# Side-chain edits in a minibinder for a Bacteroidales peptidyl-prolyl cis-trans isomerase

The target is a peptidyl-prolyl cis-trans isomerase from Bacteroidales, or possibly one domain of it.

Target sequence: MSKKTEYLQKNADFLAALRKEEDIKELPCGVFYRIVAEGKGVSRQPNIRSVVSVHYTGTLINGRIFDDTRRIKCPAAFRLKDVITGWQIALPRMHVGDRWIIYIPSEAGYGKRAIGQIPGNSTLIFDVELLSIA

Starting binder sequence: GPVEEIRREFRPPRSFAPLVERYGVEAFARATGLSEPRVASVYLFLKAPEFSSPEAREYYREYVRRLKPQ

Structure prediction before any mutation:
């Protein structure tokens, strides 16, 4: 089995095991999430056209951090439609103040090709805190 | 392809926003090695900085200044 095939299988096995955990919730396109914290009261949810502000830490299944707004103490802000499918699926279900761990299969992330320090076929794990909607 | 074209044409900081507009966040991220949320955030800062926090504006001003081709 090639290194590429082994990595692909390892990422698939991670998601298969994750699906069986009691506190994991499923979303379309193979996206899963776990609630870390909930915001207070009834607050807004973003849609695909929203500008959102978030803190996030992105990691691979081996624990390697590939991006971390908390380390640099600088939230990211962007239009939701401009980022990966997995975020477009998950964030509209979040309320301001929520903190989720979102698990994105490569098909809803960056796919088969490497991007920076993220190998192709990577499951992306994002610890996301929704700070505000503009 | 788009990745090769972006790498050829990328002349930061001025070319950042036009290239993102022309080729999209995904292609730009692949060409530069930046994450898509990072690309989208820098793009928003360049086009509409009023949506960025004061801390983010200060960070991205310096970040864009240090960007290089390749």
């Amino acid at each position: 089995m090639s290194k590429k095939t082994e990595y692909l299988q390892k990422n698939a096995d991670f998601l298969a095991a994750l699906r069986k955990e009691e506190d994991i919730k499923e979303l379309p396109c193979g996206v899963f999430y776990r609630i870390v914290a909930e915001g207070k009261g009834v607050s807004r949810q973003p849609n695909i056209r929203s500008v959102v502000s978030v803190h996030y830490t992105g990691t691979l299944i081996n624990g390697r951090i590939f991006d971390d707004t908390r380390r640099i103490k600088c939230p990211a802000a962007f239009r939701l439609k401009d980022v990966i499918t997995g975020w477009q699926i998950a964030l509209p279900r979040m309320h301001v103040g929520d903190r989720w761990i979102i698990y994105i299969p490569s098909e809803a992330g960056y796919g088969k090709r490497a991007i920076g320090q993220i190998p192709g076929n990577s499951t992306l794990i994002f610890d996301v805190e929704l700070l505000s909607i503009a | 392809g788009p990745v090769e074209e972006i790498r050829r044409e990328f002349r930061p900081p001025r070319s950042f926003a036009p290239l993102v507009e022309r080729y999209g966040v995904e292609a730009f991220a692949r060409a530069t090695g930046l994450s898509e949320p990072r690309v989208a955030s820098v793009y928003l800062f360049l086009k509409a900085p009023e949506f960025s926090s004061p801390e983010a504006r200060e960070y991205y001003r310096e970040y864009v200044r240090r960007l290089k081709p390749q």

All structures and binding outcomes here are computed predictions, with no experimental measurements behind them.

## The start of helix 4

Q: What does Glu36Val, in the binder's helix 4, do to the starting design?

A: Computed binding goes up sharply, and this candidate becomes the best design so far. Glu36 lies against the target's Ile84 and Tyr110 and hydrogen-bonds to the Ile84 backbone. Valine gives up that bond but keeps the packing and its own backbone hydrogen bond to Tyr110, and it also meets target Val83. A compact nonpolar group probably suits this greasy patch better than a carboxylate, which is costly to bury. The gain comes even though binder Arg30 now sits near the like-charged target Arg113.

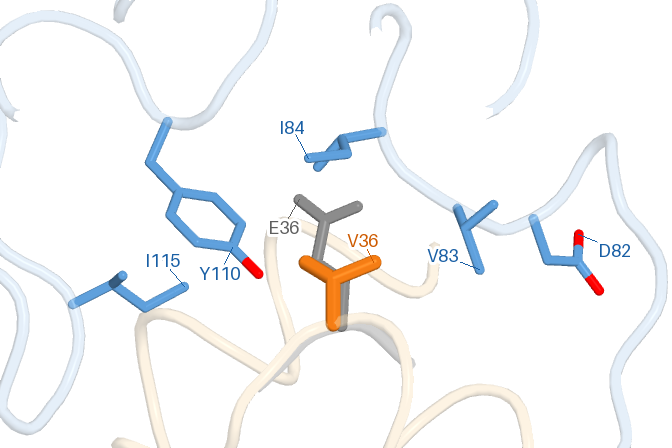
Glu36Val, with the old side chain in gray, the new one in orange, and target residues including Val83, Ile84 and Tyr110 in blue. These views use one predicted model apiece and draw its polar contacts as dashes; a bond that most other predictions lack is treated as absent in the text.

Q: How does Val36Ser+Tyr59Phe, with edits in helices 4 and 5, compare?

A: It scores far below the best design so far and is set aside. The binder cannot be placed reliably, so its new contacts are unknown. Serine offers less nonpolar surface than valine, while phenylalanine removes the hydroxyl from a ring that rests on the target's Ile72 and Cys74. Either edit could be responsible.

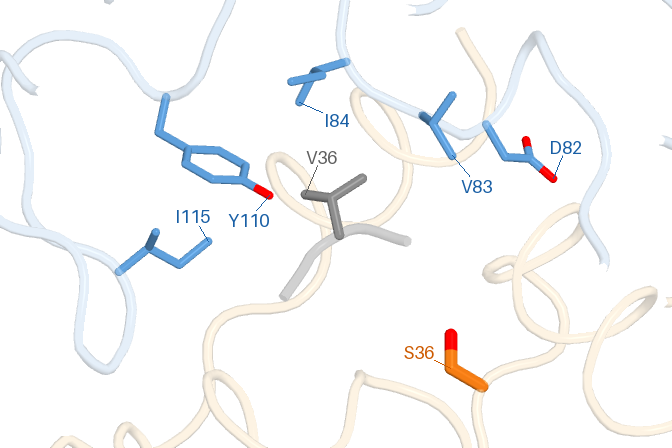
Val36Ser laid onto the earlier design's pose, near target Val83, Ile84 and Tyr110.

Q: What follows from Arg38Ala, in helix 4?

A: The edit is predicted to destabilize the complex severely, so Arg38 stays. Arginine forms a salt bridge with target Asp67, which alanine's methyl group cannot supply. Losing that charge pair is the likely cause, although the candidate has no dependable bound structure to confirm it.

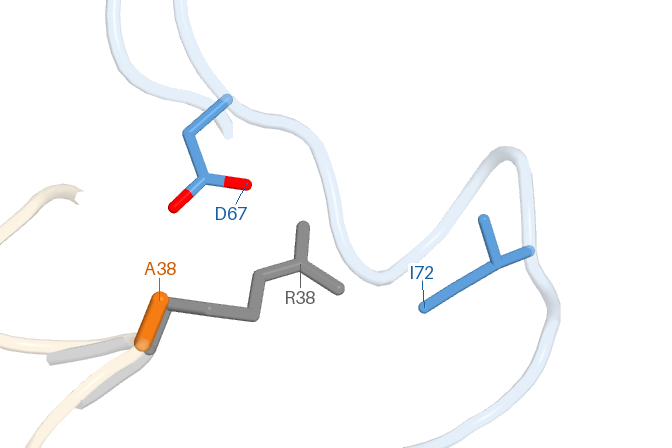
Arg38Ala superimposed on the earlier design's pose, with target Asp67 and Ile72.

## Along helix 4 and the loop before it

Q: Farther along helix 4, how does Leu44Glu fare?

A: Computed binding drops steeply. Leu44 covers the target's Ala77 and Phe78. Glutamate keeps Phe78, trades Ala77 for target Val51 and forms a salt bridge with target Arg79. Meanwhile, binder Phe51 loses its hold on the target's Val51 and Ala134. The new charge pair apparently cannot repay the lost nonpolar packing, and leucine is retained.

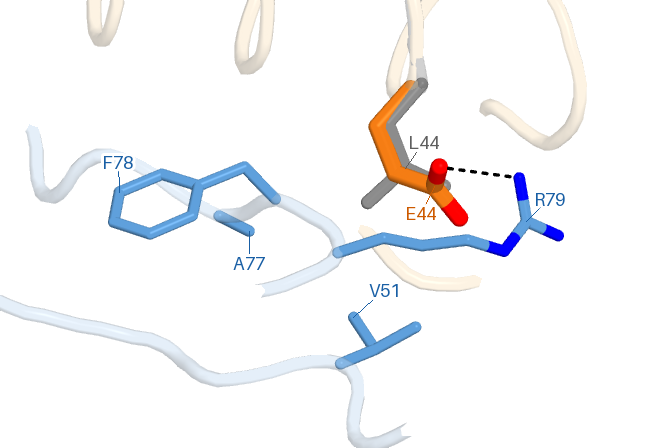
Leu44Glu beside target Val51, Ala77, Phe78 and Arg79.

Q: And Leu44Tyr, at the same position?

A: It is expected to reduce affinity greatly and is not kept. Tyrosine preserves leucine's contacts with the target's Ala77 and Phe78 and adds Val51, so the contacts alone do not explain the loss. A rigid ring with a polar tip may simply fit less comfortably than leucine.

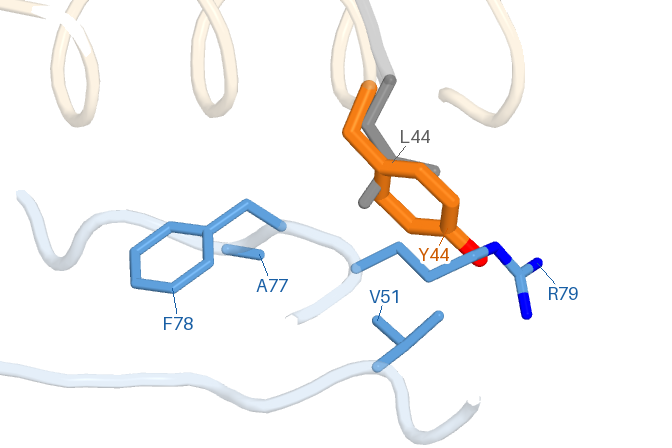
Leu44Tyr with target Val51, Ala77, Phe78 and Arg79.

Q: What happens with Ser35Arg+Val36Ile, where the loop enters helix 4?

A: The pair is predicted to be strongly deleterious, and neither edit goes forward. Ser35 hydrogen-bonds to target Asp67, and Val36 nestles against target Val83, Ile84 and Tyr110. Both replacements are larger, so crowding is plausible, but the candidate's placement is uncertain and the two effects cannot be separated.

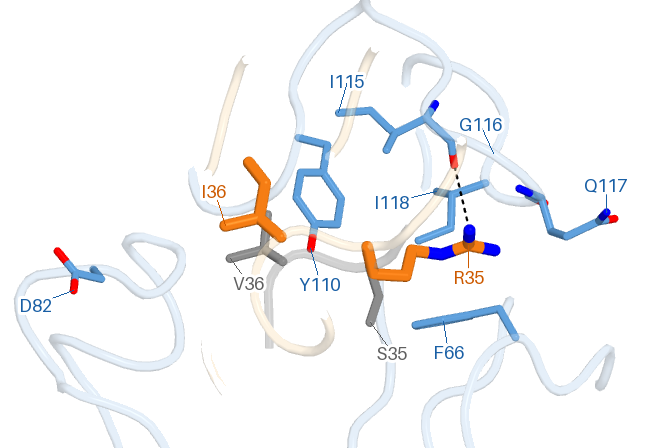
Ser35Arg+Val36Ile among target residues including Phe66, Tyr110, Ile115 and Ile118.

Q: How does the complex respond to Ser41Met, in the middle of helix 4?

A: Computed binding falls a long way, so serine remains. Ser41 sits against target Ala76 and hydrogen-bonds to the backbone of target Ala77. Methionine lacks the hydroxyl and may be too long for such a close approach, though no trustworthy arrangement emerges to show this.

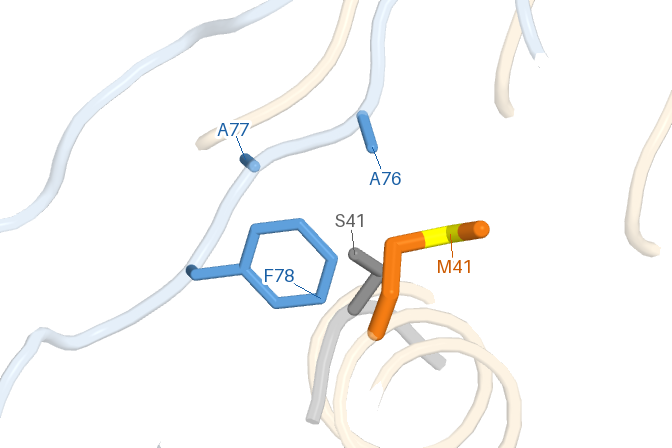
Ser41Met next to target Ala76, Ala77 and Phe78.

## Across helices 3, 4 and 5

Q: What is the effect of Val25Ala, in helix 3?

A: This candidate scores far below the best design so far, which keeps its valine. Val25 leans on target Asp82, whereas alanine only grazes it. Even a charged residue offers surface to pack against, and the shorter side chain seems to give up a useful part of that fit.

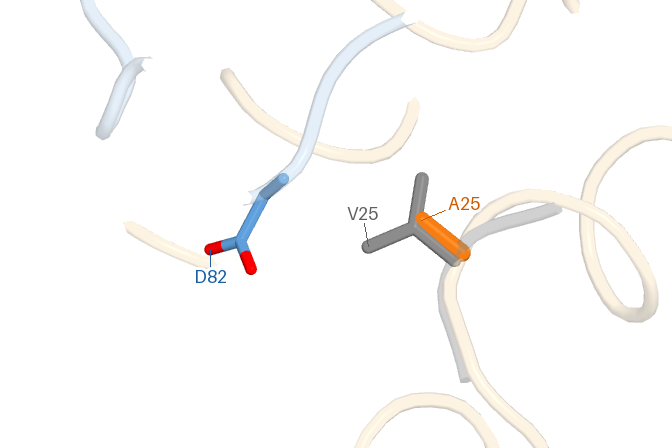
Val25Ala opposite target Asp82.

Q: Where does Glu55Lys, a charge reversal in helix 5, leave the design?

A: A large loss of affinity is expected, and the edit is dropped. Glu55 has no lasting contact with the target, and the lysine candidate has no well-defined binding position, so contacts offer no explanation. Repulsion from the nearby target Lys73 is only a possibility.

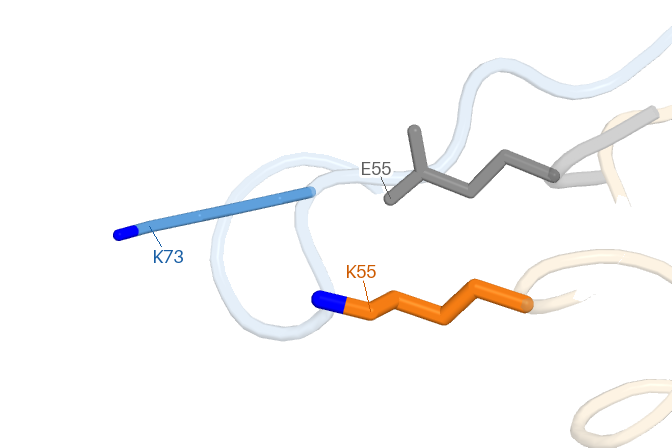
Glu55Lys and target Lys73.

Q: Back in helix 4, what comes of Ala40Lys?

A: It is predicted to destabilize the complex greatly, so alanine stays. The methyl group of Ala40 rests on target Phe78. A long, charged side chain may find neither room nor enough water there, although the modelled complex is too uncertain to show where lysine goes.

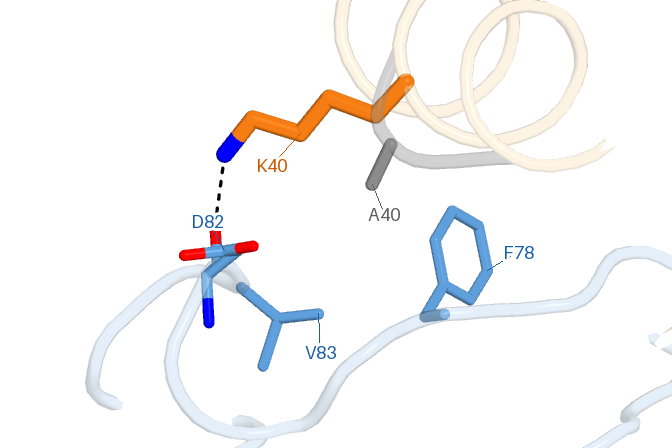
Ala40Lys near target Phe78, Asp82 and Val83.

Q: How does Leu44Trp+Tyr59Ile, spanning helices 4 and 5, turn out?

A: Computed binding goes down heavily, and both edits are discarded. Tryptophan adds bulk where leucine meets the target's Ala77 and Phe78, while isoleucine removes the ring that lies on its Ile72 and Cys74. A poor fit at position 44 would agree with Leu44Tyr, but with paired edits and no reliable structure, the cause remains open.

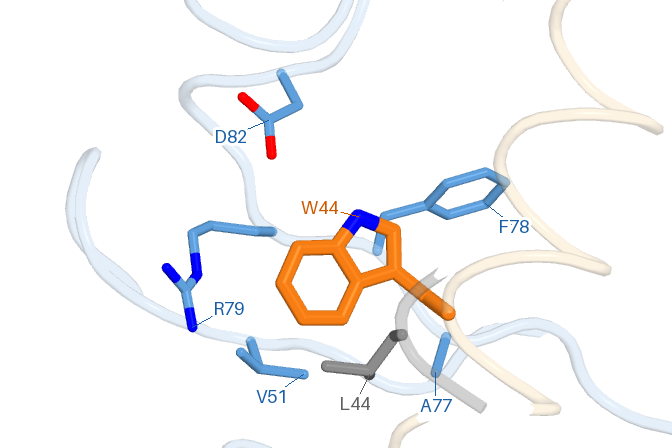
Leu44Trp with target residues including Val51, Ala77 and Phe78.

## The loops and their neighboring helices

Q: What does Gly33Lys do in the loop after helix 3?

A: It is predicted to be about neutral, and the best design so far keeps glycine. Either residue merely brushes target Gly116. The lysine probably points into solvent, where its charge costs little and earns little.

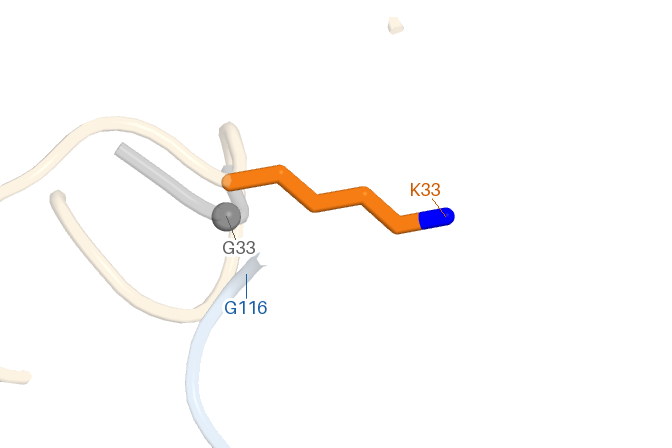
Gly33Lys beside target Gly116.

Q: In the same loop, what about Ser35Thr?

A: This edit is expected to enhance affinity and is carried forward. Threonine keeps serine's hydrogen bond to target Asp67 and also packs against that residue. Its extra methyl group appears to fill a little space while leaving the hydroxyl free to do the same job.

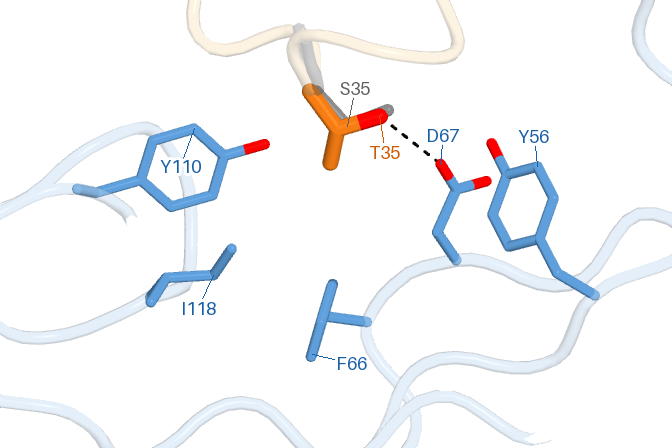
Ser35Thr with target Asp67 and the surrounding Tyr56, Phe66, Tyr110 and Ile118.

Q: How does Pro37Leu+Ser52Phe, in helix 4 and the loop after it, compare?

A: The pair is predicted to be strongly beneficial, and both edits join the best design so far. Pro37 touches the target's Tyr56 and Trp87. Leucine retains these and reaches Phe78, Val83, Ile84 and Phe126 in the same hydrophobic pocket. Ser52 has no persistent partner, whereas phenylalanine settles on target Ala77. Both edits plausibly bury more nonpolar surface, and this candidate cannot divide the credit between them.

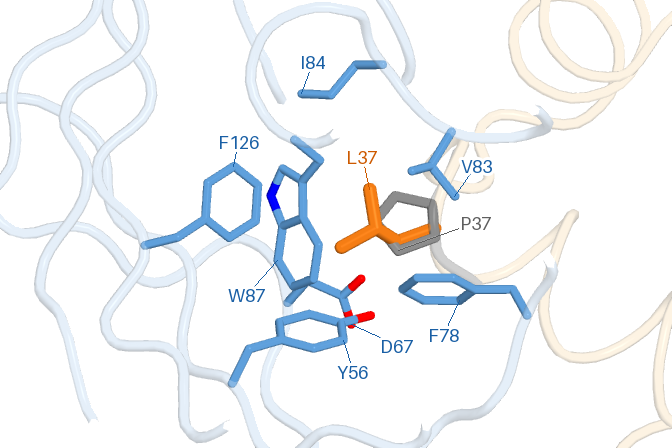
Pro37Leu among target Tyr56, Phe78, Val83, Ile84, Trp87 and Phe126.

Q: With Leu37 in place, what is the result of the loop edit Phe52Thr?

A: Computed binding goes down, so Phe52 stays. Threonine hardly reaches target Ala77. Binder Ser41 also stops packing against target Ala76, and binder Tyr60 against target Cys74, although binder Leu44 gains target Val51. Since only position 52 changes, the ring seems to contribute in its own right, perhaps partly by steadying neighboring contacts.

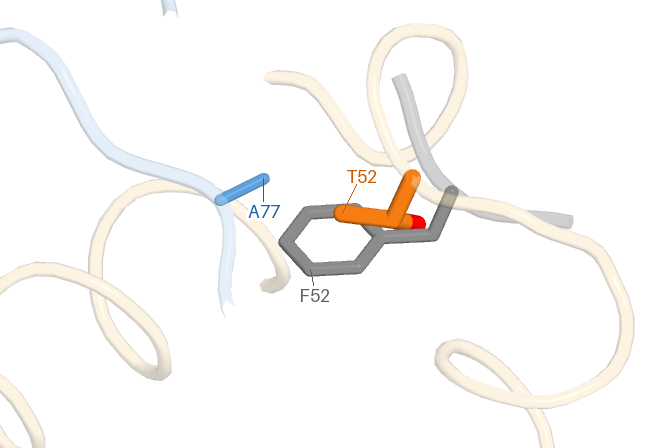
Phe52Thr next to target Ala77.

Q: What happens with Arg30His+Gly33Leu, in helix 3 and the following loop?

A: The candidate scores far below the best design so far and is not adopted. Arg30 hydrogen-bonds to the backbone of the target's Tyr110, Arg113 and Ala114 and lies along Arg113 and Ile115. The shorter histidine is unlikely to reproduce that network. Position 33 tolerates lysine, which casts suspicion on Arg30His, but leucine is not tested alone and no convincing bound arrangement emerges.

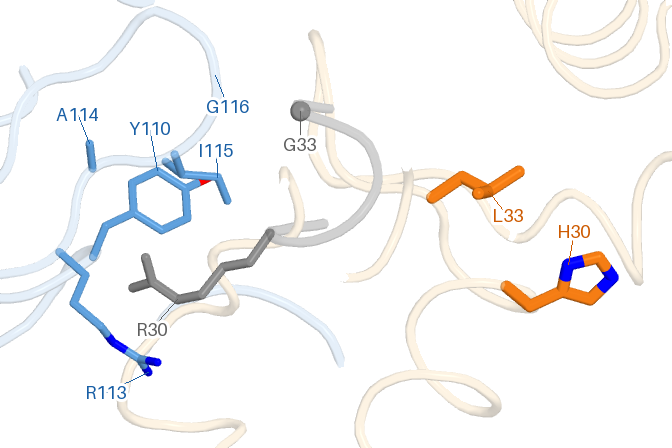
Arg30His+Gly33Leu overlaid on the earlier design's pose, with target Tyr110, Arg113, Ala114, Ile115 and Gly116.

Q: How does Leu37Ala+Phe52Ser, in helix 4 and the loop after it, fare?

A: It is expected to reduce affinity by a wide margin, so Leu37 and Phe52 remain. Alanine reaches only Tyr56 in the target's pocket, and serine loses the contact with target Ala77. The drop is larger than for Phe52Thr, which suggests that filling the pocket matters, though the edit at position 37 is not isolated.

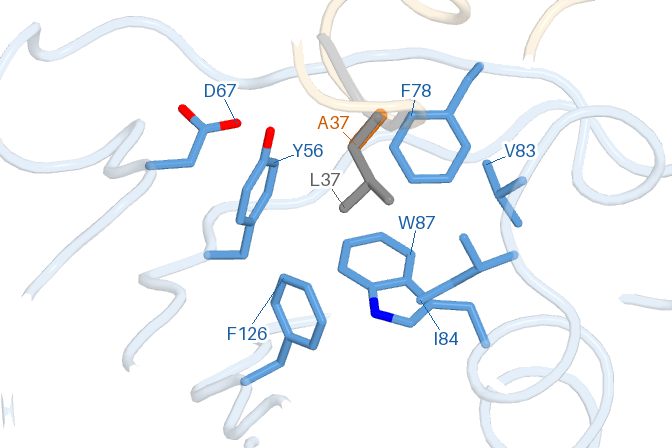
Leu37Ala amid target residues including Tyr56, Phe78, Trp87 and Phe126.

## The whole interface

The best design overall carries Ser35Thr+Glu36Val+Pro37Leu+Ser52Phe. Its computed binding is far above that of the start, and its interface is modelled with confidence.

Final binder sequence: GPVEEIRREFRPPRSFAPLVERYGVEAFARATGLTVLRVASVYLFLKAPEFFSPEAREYYREYVRRLKPQ

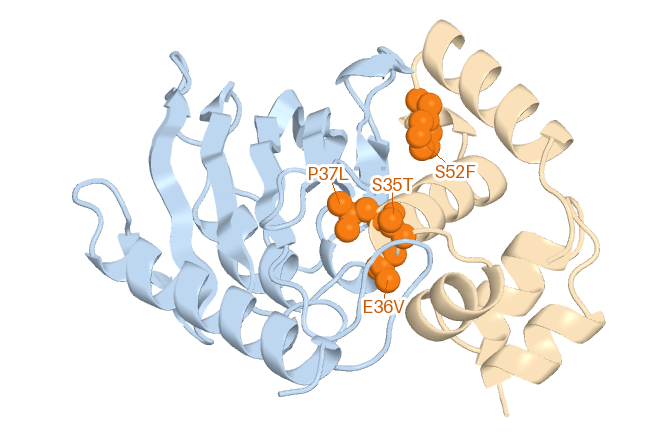
The final complex, with the target in pale blue, the binder in pale orange, and side chains that differ from the start as orange spheres.

Against this target, the predictions favor well-fitted nonpolar side chains at the center: binder Val36 against target Val83, Ile84 and Tyr110, and binder Leu37 in the pocket lined by Tyr56, Phe78 and Trp87. Leu37 is favored together with the binder's aromatic Phe52, which covers target Ala77. Nearby, the binder's small Ala40 and aliphatic Leu44 suit target Phe78, and its Val25 suits target Asp82.

The favored polar contacts are specific. Binder Thr35 and Arg38 offer target Asp67 a hydroxyl and a positive charge, while binder Ser41 and, on less direct evidence, Arg30 supply useful hydrogen bonds to the target's backbone.

The predictions argue against glutamate at binder positions 36 and 44, lysine at 40 and 55, methionine at 41, large rings at 44, and trimming Val25 or Arg38 to alanine. They tend to reward added packing that suits the size and polarity of its site, and a new contact alone does not ensure better computed binding.